Mutational study of a nanobody against an Umbelopsis protein

The target is a ribosomal protein/NADH dehydrogenase domain-containing protein from Umbelopsis, possibly just one domain of it.

Target sequence: MSTQKILSRLQSGLGAAKLSPNITKISVSLATKGKNECAGARHFIKEDLPGVQYNNPAVEYEIIKSPEAAVKPVLTVSFADQSTKTIDLARQQSSSICKQLLEIAA

The site combines a helical surface with the exposed edge of a neighbouring strand. The binder is a 121-residue nanobody (VHH), numbered sequentially rather than by an antibody scheme.

Starting design: EVQLVESGGGLVQAGGSLRLSCAASGRTSGIQAMGWFRQAPGKERTFVARIDLYPNLRYYADSVKGRFTISRDNAKNTVYLQMNSLKPEDTAIYYCAADLSYYSDDDYDYWGQGTQVTVSS

In silico complex, binder last:
């Protein structure tokens, strides 16, 4: 994939927004193997989160994978005061996940 | 067409640290991600960490969260695994892998020969 194609992809989409400056970390946890409950979270990670990272490079990003089949997908947002907020990602579409992130991170 | 060479393995006491390196050579321009897997004696090879190369999203197995850090040197086509707070259960052969497919997290196209990490109690 060419550099120009990568940049174009990162600059478009729902993730191309500035988050509140008090956000320090975004973490997504999900199952290692594909489950339908995690499909939106996997899509969000591959399609939307890259744009968020490109547009908010000071924030730390991690994805945590667990081999346990019962693991439900969760997005955790950490703030400078060390508080956190979580979003249950199960059975959500990636656009809904991205909107919820932008609401709590505004 | 891609060759991966791991280094940095060895024997270390529990609580200690090691840094693994993986240098990629050959036709590296198609690589979308690099990662680390490990295989303990008698066990299946399991995921440890992954870094997507653009953007640099980092993925970790739950079992290593907070102890291991994957990083990349773009100029050298090299990824690193910093392993802190090592435990005897981290003992394994660690394999570097490269993925040419952006959407496939489990299907890596190239693999190194592995480097042994042994953590003594």
């Amino acid at each position: 994939m060419s550099t120009q194609k990568i940049l174009s992809r990162l600059q478009s989409g729902l993730g191309a927004a500035k988050l509140s400056p008090n956000i320090t970390k975004i973490s997504v946890s999900l199952a290692t193997k594909g489950k339908n409950e995690c499909a939106g979270a996997r899509h969000f990670i591959k399609e939307d989160l890259p744009g968020v990272q490109y547009n908010n490079p000071a924030v730390e990003y991690e994805i945590i994978k667990s081999p346990e089949a019962a693991v439900k997908p969760v997005l955790t947002v950490s703030f400078a005061d060390q508080s956190t907020k979580t979003i249950d990602l199960a059975r959500q579409q990636s656009s809904s996940i991205c909107k919820q992130l932008l609401e709590i991170a505004a | 067409e891609v060759q991966l060479v791991e280094s940095g393995g060895g024997l270390v006491q529990a609580g200690g640290s090691l840094r693994l390196s993986c240098a990629a050579s050959g036709r590296t321009s198609g690589i979308q991600a690099m990662g680390w897997f490990r295989q303990a004696p008698g066990k299946e090879r399991t995921f440890v960490a992954r870094i997507d190369l653009y953007p640099n999203l980092r993925y970790y197995a739950d079992s290593v969260k907070g102890r291991f850090t994957i990083s990349r040197d773009n100029a050298k086509n090299t990824v690193y695994l910093q392993m802190n707070s090592l435990k005897p259960e981290d003992t394994a052969i660690y394999y570097c892998a490269a993925d040419l497919s952006y959407y496939s997290d489990d299907d890596y196209d190239y693999w190194g020969q592995g480097t042994q990490v042994t953590v003594s109690s």

At the start, binder Arg58, Tyr60 and Asp62, in CDR2 and the adjoining framework, form backbone hydrogen bonds with the target strand at Ile63 and Lys65. Binder Leu57 sits between that strand and a helix, while CDR3 lies against target Lys46.

All structures and binding effects here are model predictions, and experiments might show something different. Each mutant is made from the best design so far, the incumbent, and compared with it. Mutations always refer to the binder.

Mutant 1. Bottom line on Leu57Ile with Tyr102Phe: much poorer predicted binding. In the incumbent, Leu57 nestles among target Leu49, Pro50, Gln53, Tyr61 and Ile63, and binder Tyr102 hydrogen bonds with target Lys46. Isoleucine changes the branching and phenylalanine removes a hydroxyl, but the mutant has no reliable bound structure to show which matters. The starting design stays.

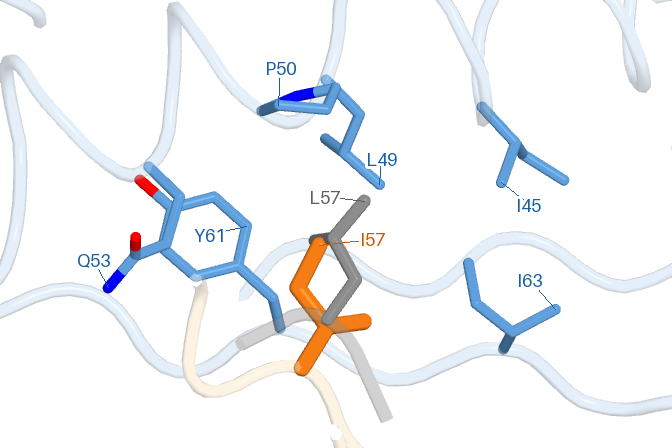
Leu57Ile among target Leu49, Pro50, Tyr61 and Ile63, with the old side chain gray, the new one orange and target residues blue. Only one of the repeated predictions is pictured each time, with dashes for its possible hydrogen bonds; only those that persist from model to model count as bonds in the text.

Mutant 2. It seems that the Tyr54Phe, Leu57Pro mutant binds far less strongly than the incumbent in the model. Binder Tyr54, in CDR2, rests on target Ile6 beforehand; the new contacts are too uncertain to read. Proline is shorter than leucine and constrains the backbone, so it may disturb the adjacent strand pairing, though neither mutation is isolated. Both are dropped.

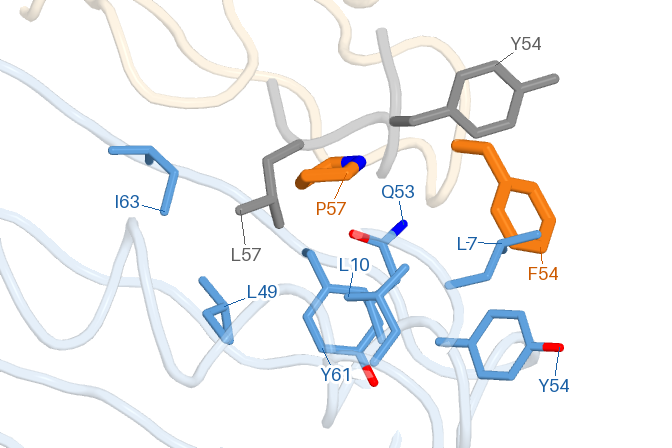
Leu57Pro and Tyr54Phe with target Leu7, Leu10, Leu49 and Tyr61.

Mutant 3. For the Arg58Ile, Tyr103Glu mutant, the interface is predicted to bind worse. Binder Ile58 keeps the backbone bond to target Ile63. In CDR3, Tyr103 lies against target Lys46 and hydrogen bonds to Glu47, whereas its glutamate replacement only grazes Lys46. That lysine also loses a salt bridge with binder Asp52 and hydrogen bonds with binder Tyr59 and Tyr102. The thinner polar network plausibly explains the loss, and the incumbent stands.

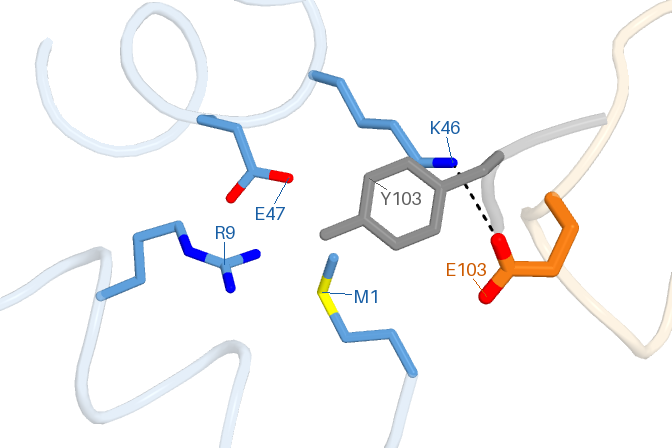
Tyr103Glu with target Arg9, Lys46 and Glu47.

Mutant 4. Pro55Arg, Tyr59Phe, Tyr103Leu and Asp105Tyr, modelled against the target: a large loss in affinity. The mutations replace a compact contact with target Pro50, remove the hydroxyls that bond to target Lys46 and Glu47, and take away the charge paired with target Lys65. No dependable complex emerges to apportion the damage, and none is kept.

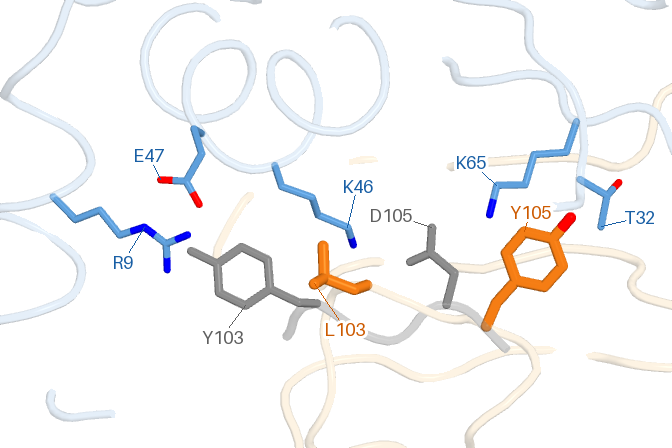
Tyr103Leu and Asp105Tyr overlaid on the earlier pose, with target Lys46, Glu47 and Lys65.

Mutant 5. Bottom line on Pro55Val with Arg58Thr: much poorer computed binding. Binder Pro55 touches target Pro50, and binder Arg58 pairs with the target strand through its backbone. Valine and threonine could in principle do the same, so the old contacts do not explain the result, and the mutant cannot be placed with confidence. The incumbent remains.

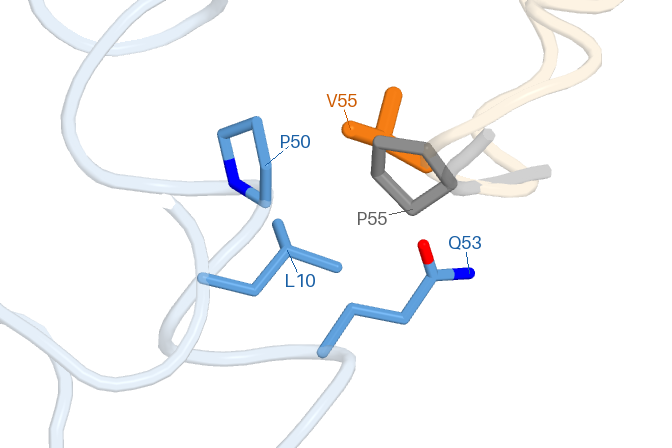
Pro55Val overlaid on the earlier pose, with target Leu10, Pro50 and Gln53.

Mutant 6. The Arg50Lys, Leu57Glu, Tyr102Ser, Tyr103Phe mutant seems, by prediction, to bind far less strongly than the incumbent. Binder position 50 stays positive near target Lys46, while CDR3 loses a ring and a hydroxyl that contact the target helices. Glutamate at binder position 57 would put a charge in a largely nonpolar hollow. That is probably costly, but no trustworthy structure confirms it. All are discarded.

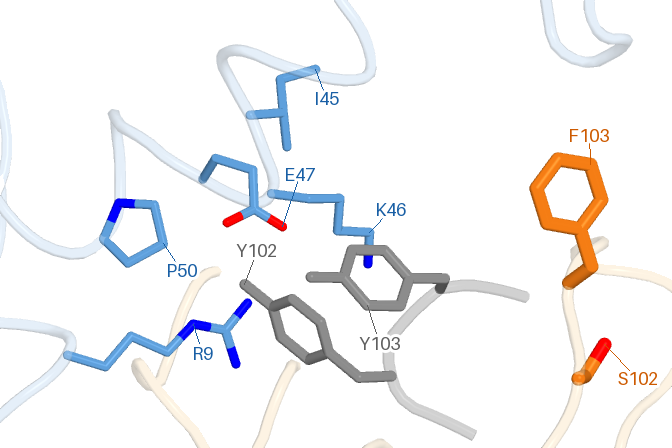
Tyr103Phe and Tyr102Ser overlaid on the earlier pose, with target Arg9, Lys46 and Glu47.

Mutant 7. For the Pro55Val, Leu57Ile, Tyr103Asp, Ser104Asp mutant, the interface is predicted to bind better. Binder Val55 reaches target Leu10 as well as Pro50, binder Ile57 keeps all of leucine's partners, and binder Arg58 adds a backbone bond to target Tyr61. Neither new aspartate holds a steady contact. Target Lys46 loses its bonds to binder Asp52 and Tyr59, but also its unfavorable closeness to binder Arg50. Broader nonpolar packing and longer strand pairing may outweigh the losses. Pro55Val and Leu57Ile each appear in earlier losing mutants, so a combination's result need not apply to its parts. This becomes the incumbent.

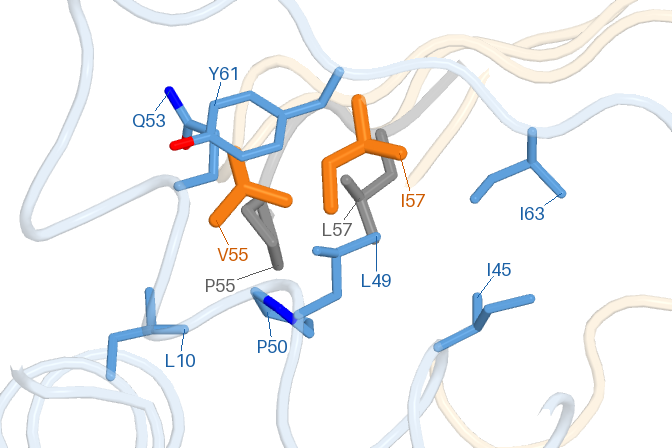
Leu57Ile and Pro55Val with target Leu10, Pro50, Tyr61 and Ile63.

Mutant 8. Asn56Leu and Asp106Glu, modelled against the target: essentially no change in affinity. Binder position 56 bonds to target Gln53 through its backbone, which leucine does too. Binder Asp106 only brushes target Lys65, so little appears lost when glutamate makes no lasting contact. The incumbent is retained.

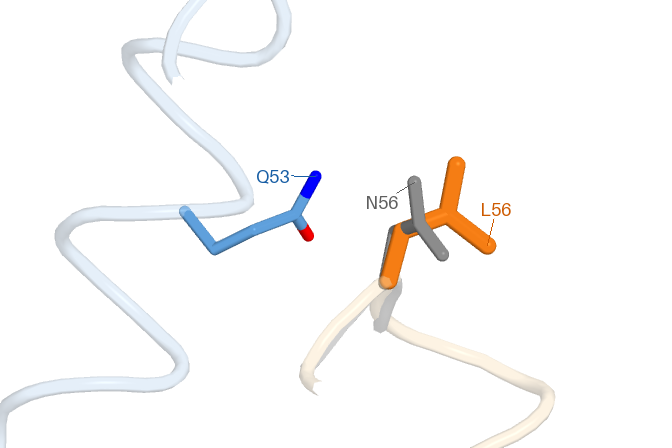
Asn56Leu beside target Gln53.

Mutant 9. Bottom line on Arg58Thr with Tyr102Phe: poorer predicted binding. Binder Thr58 preserves the strand pairing and adds a hydrogen bond to the backbone of target Tyr61. Binder Phe102 settles on target Pro50, which the incumbent's tyrosine only skims. These apparent gains do not account for the decline, and neither mutation advances.

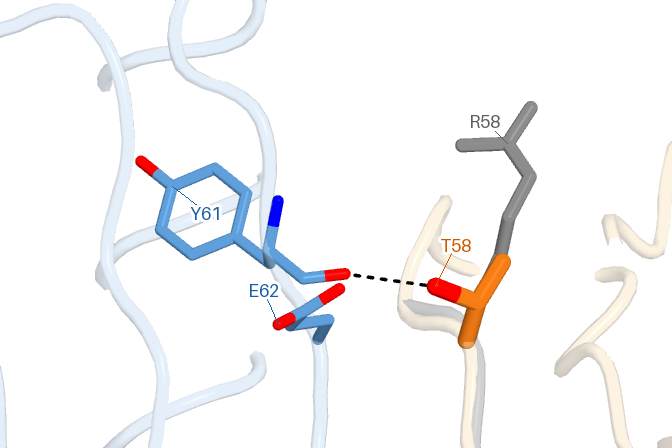
Arg58Thr beside target Tyr61 and Glu62.

Mutant 10. It seems that the Asn56Ser, Ile57Trp mutant binds far less strongly than the incumbent, as computed. Tryptophan reaches target Ile45 and hydrogen bonds to Gln53, but gives up target Ile63. Binder position 56 loses its bond to target Gln53, and binder Val55 leaves target Pro50. The bulky ring may be levering the loop out of position, although serine could contribute. Both are dropped.

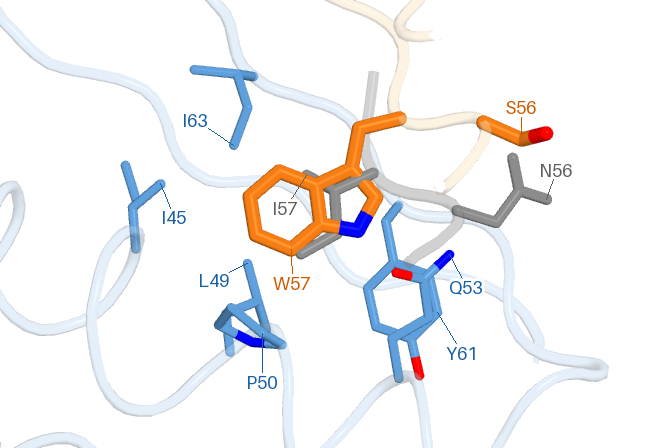
Ile57Trp and Asn56Ser with target Ile45, Pro50, Gln53 and Ile63.

Mutant 11. For the Tyr54Leu, Asp103Met mutant, the interface is predicted to bind about the same. Binder Leu54 extends tyrosine's contact with target Ile6 to Leu7 and Leu10, and binder Val55 picks up target Gln53. Methionine, like the aspartate it replaces, finds no stable partner. The contacts leave unclear why extra packing brings no net benefit. The incumbent stays.

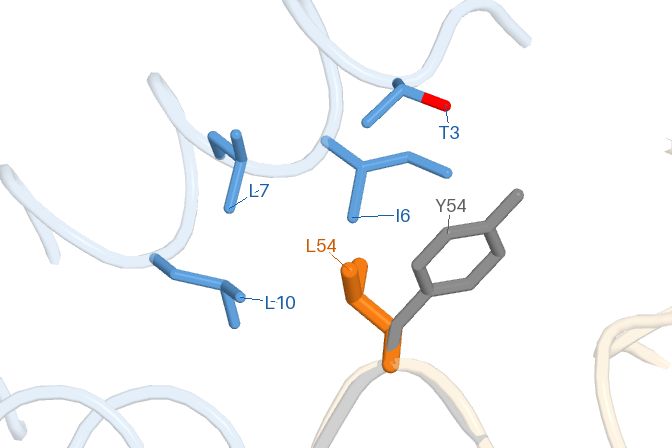
Tyr54Leu with target Thr3, Ile6, Leu7 and Leu10.

Mutant 12. Asn56Gly, Arg58Thr, Ser101Asn and Tyr102Phe, modelled against the target: a large loss in affinity. In the incumbent, positions 56 and 58 bond through their backbones, while 101 and 102 make little or no contact. Glycine might loosen CDR2, but without a credible bound arrangement that is conjecture. Nothing carries forward.

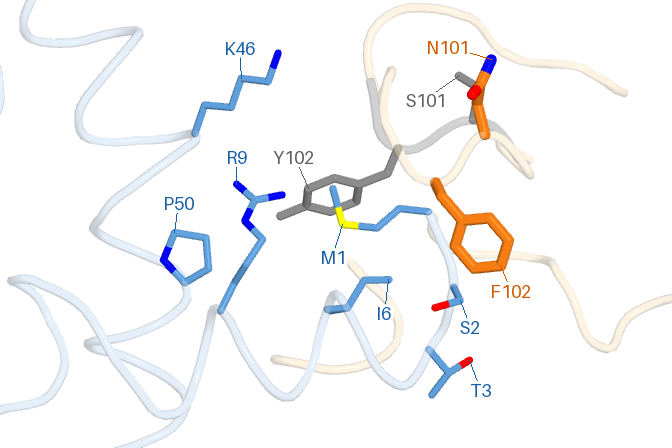
Tyr102Phe and Ser101Asn overlaid on the earlier pose, with target Ile6, Arg9, Lys46 and Pro50.

Mutant 13. Bottom line on Tyr54Gln, Asn56Arg, Ile57Thr and Tyr59Phe: poorer expected binding. Glutamine lets go of target Ile6, arginine scarcely reaches target Gln53, and phenylalanine trades target Ile45 for Lys65. Threonine hydrogen bonds to target Gln53 but loses packing against Leu49 and Pro50. A new salt bridge from binder Asp104 to target Lys65 apparently cannot offset the lost nonpolar contact. The incumbent holds.

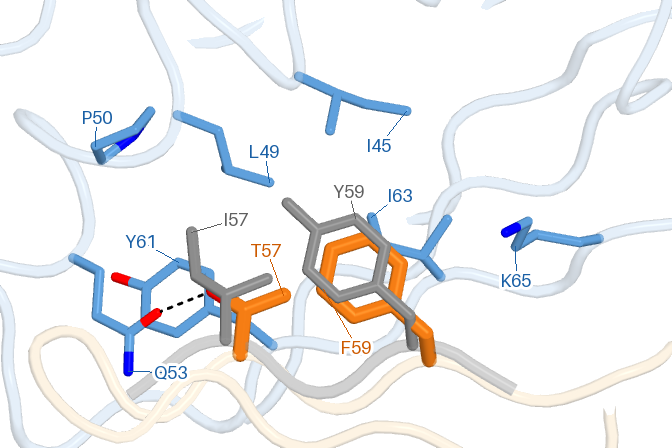
Ile57Thr and Tyr59Phe with target Leu49, Gln53, Ile63 and Lys65.

Mutant 14. It seems that the Asp52Gln, Asp105Thr mutant binds more strongly than the incumbent in the model. Neither position contacts the target steadily, before or after. Elsewhere, however, salt bridges form from binder Asp103 to target Lys46 and from binder Asp104 to target Lys65. Removing unpaired negative charges may let the remaining CDR3 aspartates settle against the lysines. Both mutations enter the new incumbent.

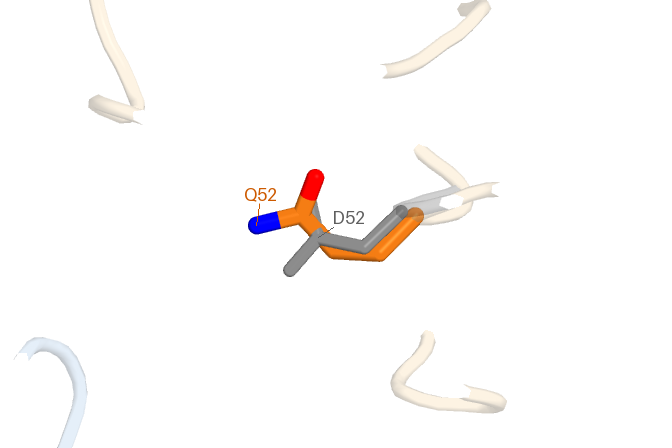
Asp52Gln, with no target residue close enough to be drawn.

Mutant 15. For the Val55Phe, Asp103Gly mutant, the interface is computed to bind worse. Glycine cannot keep the salt bridge to target Lys46. Phenylalanine gains contact with target Gln53, but binder Asn56 loses its bond there, and binder Ile57 comes away from target Pro50 and Gln53. Crowding and lost charge pairing are both plausible causes. The incumbent is unchanged.

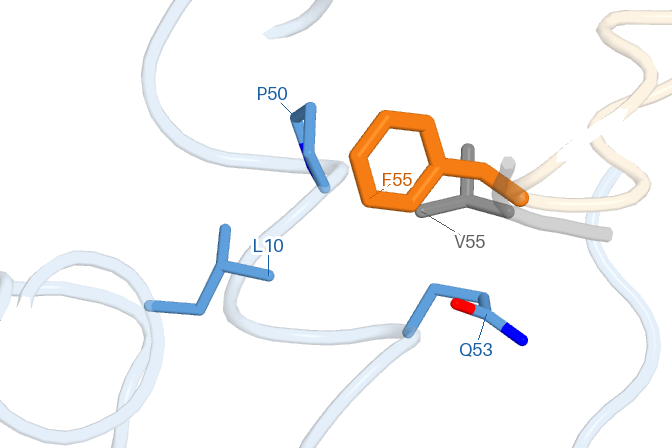
Val55Phe with target Leu10, Pro50 and Gln53.

Mutant 16. Tyr54Leu and Tyr102Phe, modelled against the target: a gain in affinity. Binder Tyr54 has no steady partner in this incumbent, whereas leucine lies against target Ile6 and Leu7. Binder Phe102 keeps target Ile6 and Pro50 while losing Met1, and binder Tyr59 leaves target Ile45. Less polar side chains likely suit this hydrophobic patch. Both mutations appear earlier without a net gain, so context probably matters. This mutant becomes the incumbent.

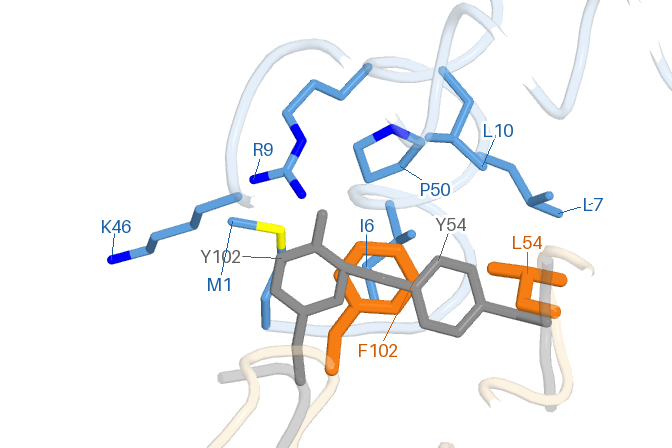
Tyr102Phe and Tyr54Leu with target Ile6, Leu7, Leu10 and Pro50.

Mutant 17. Bottom line on Phe102Tyr with Asp103Arg: poorer predicted binding. The restored tyrosine touches target Ile6 but not Pro50. Arginine breaks the salt bridge to target Lys46 and finds no replacement, as might be expected of a like charge. Binder Tyr59 regains target Ile45, apparently too little to compensate. Neither mutation is kept.

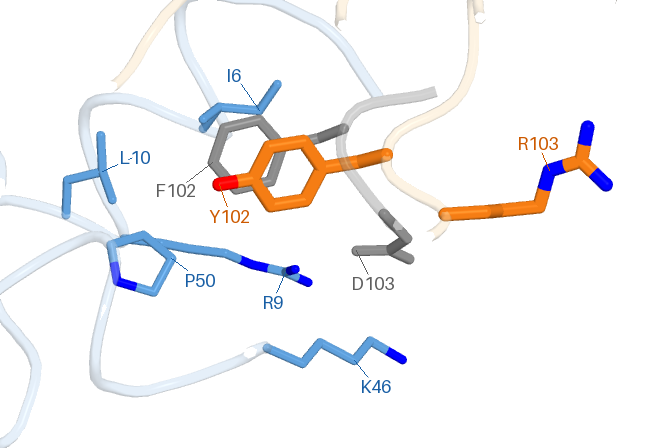
Phe102Tyr and Asp103Arg with target Ile6, Lys46 and Pro50.

Mutant 18. The Val55Ile, Arg58Gly mutant seems, by prediction, to bind far less strongly than the incumbent. Binder Val55 fits against target Leu10, Pro50 and Gln53, and binder Arg58 pairs with target Tyr61 and Ile63. Isoleucine may crowd the loop and flexible glycine may destabilize the pairing, but the mutant's placement is too uncertain to tell. The incumbent stands.

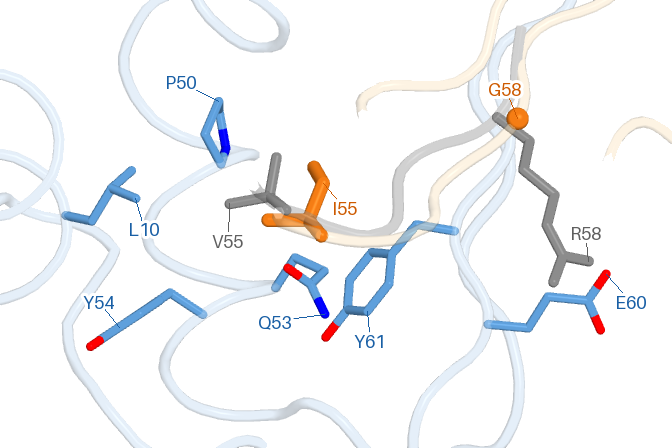
Val55Ile and Arg58Gly overlaid on the earlier pose, with target Leu10, Pro50, Gln53 and Tyr61.

The best design overall is mutant 16, carrying Asp52Gln, Tyr54Leu, Pro55Val, Leu57Ile, Tyr102Phe, Tyr103Asp, Ser104Asp and Asp105Thr. It is predicted to bind far better than the start, with a confidently modelled interface.

Final design: EVQLVESGGGLVQAGGSLRLSCAASGRTSGIQAMGWFRQAPGKERTFVARIQLLVNIRYYADSVKGRFTISRDNAKNTVYLQMNSLKPEDTAIYYCAADLSFDDTDDYDYWGQGTQVTVSS

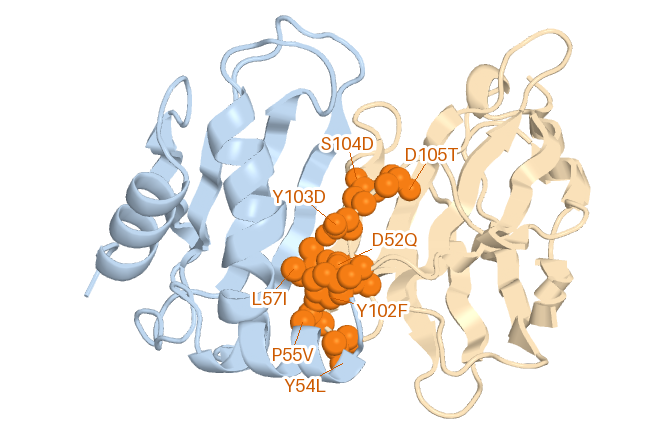
The whole final complex, with the target pale blue, the binder pale orange and side chains that differ from the start as orange spheres.

Against this target, the predictions favor a binder whose positions 58, 60 and 62 pair their backbones with target Tyr61, Ile63 and Lys65, supported by packing from binder Phe47, Tyr59 and Tyr60. Every mutant replacing binder Arg58 fares worse, although each carries other mutations too.

On the helices, they favor nonpolar binder side chains: leucine at 54 against target Ile6 and Leu7, valine at 55 against target Leu10 and Pro50, isoleucine at 57 between helix and strand, and phenylalanine at 102 against target Ile6 and Pro50. In CDR3, they favor acids with partners: Asp103 for target Lys46, Asp104 for target Lys65, and Asp106 for target Lys33 and Lys65, alongside neutral residues at binder positions 52 and 105.

Judging from combined mutations, the predictions disfavor residues larger than valine at binder position 55; proline, tryptophan or polar side chains at 57; glycine at 56 or 58; and removing or reversing the charge at 103 once its salt bridge has formed.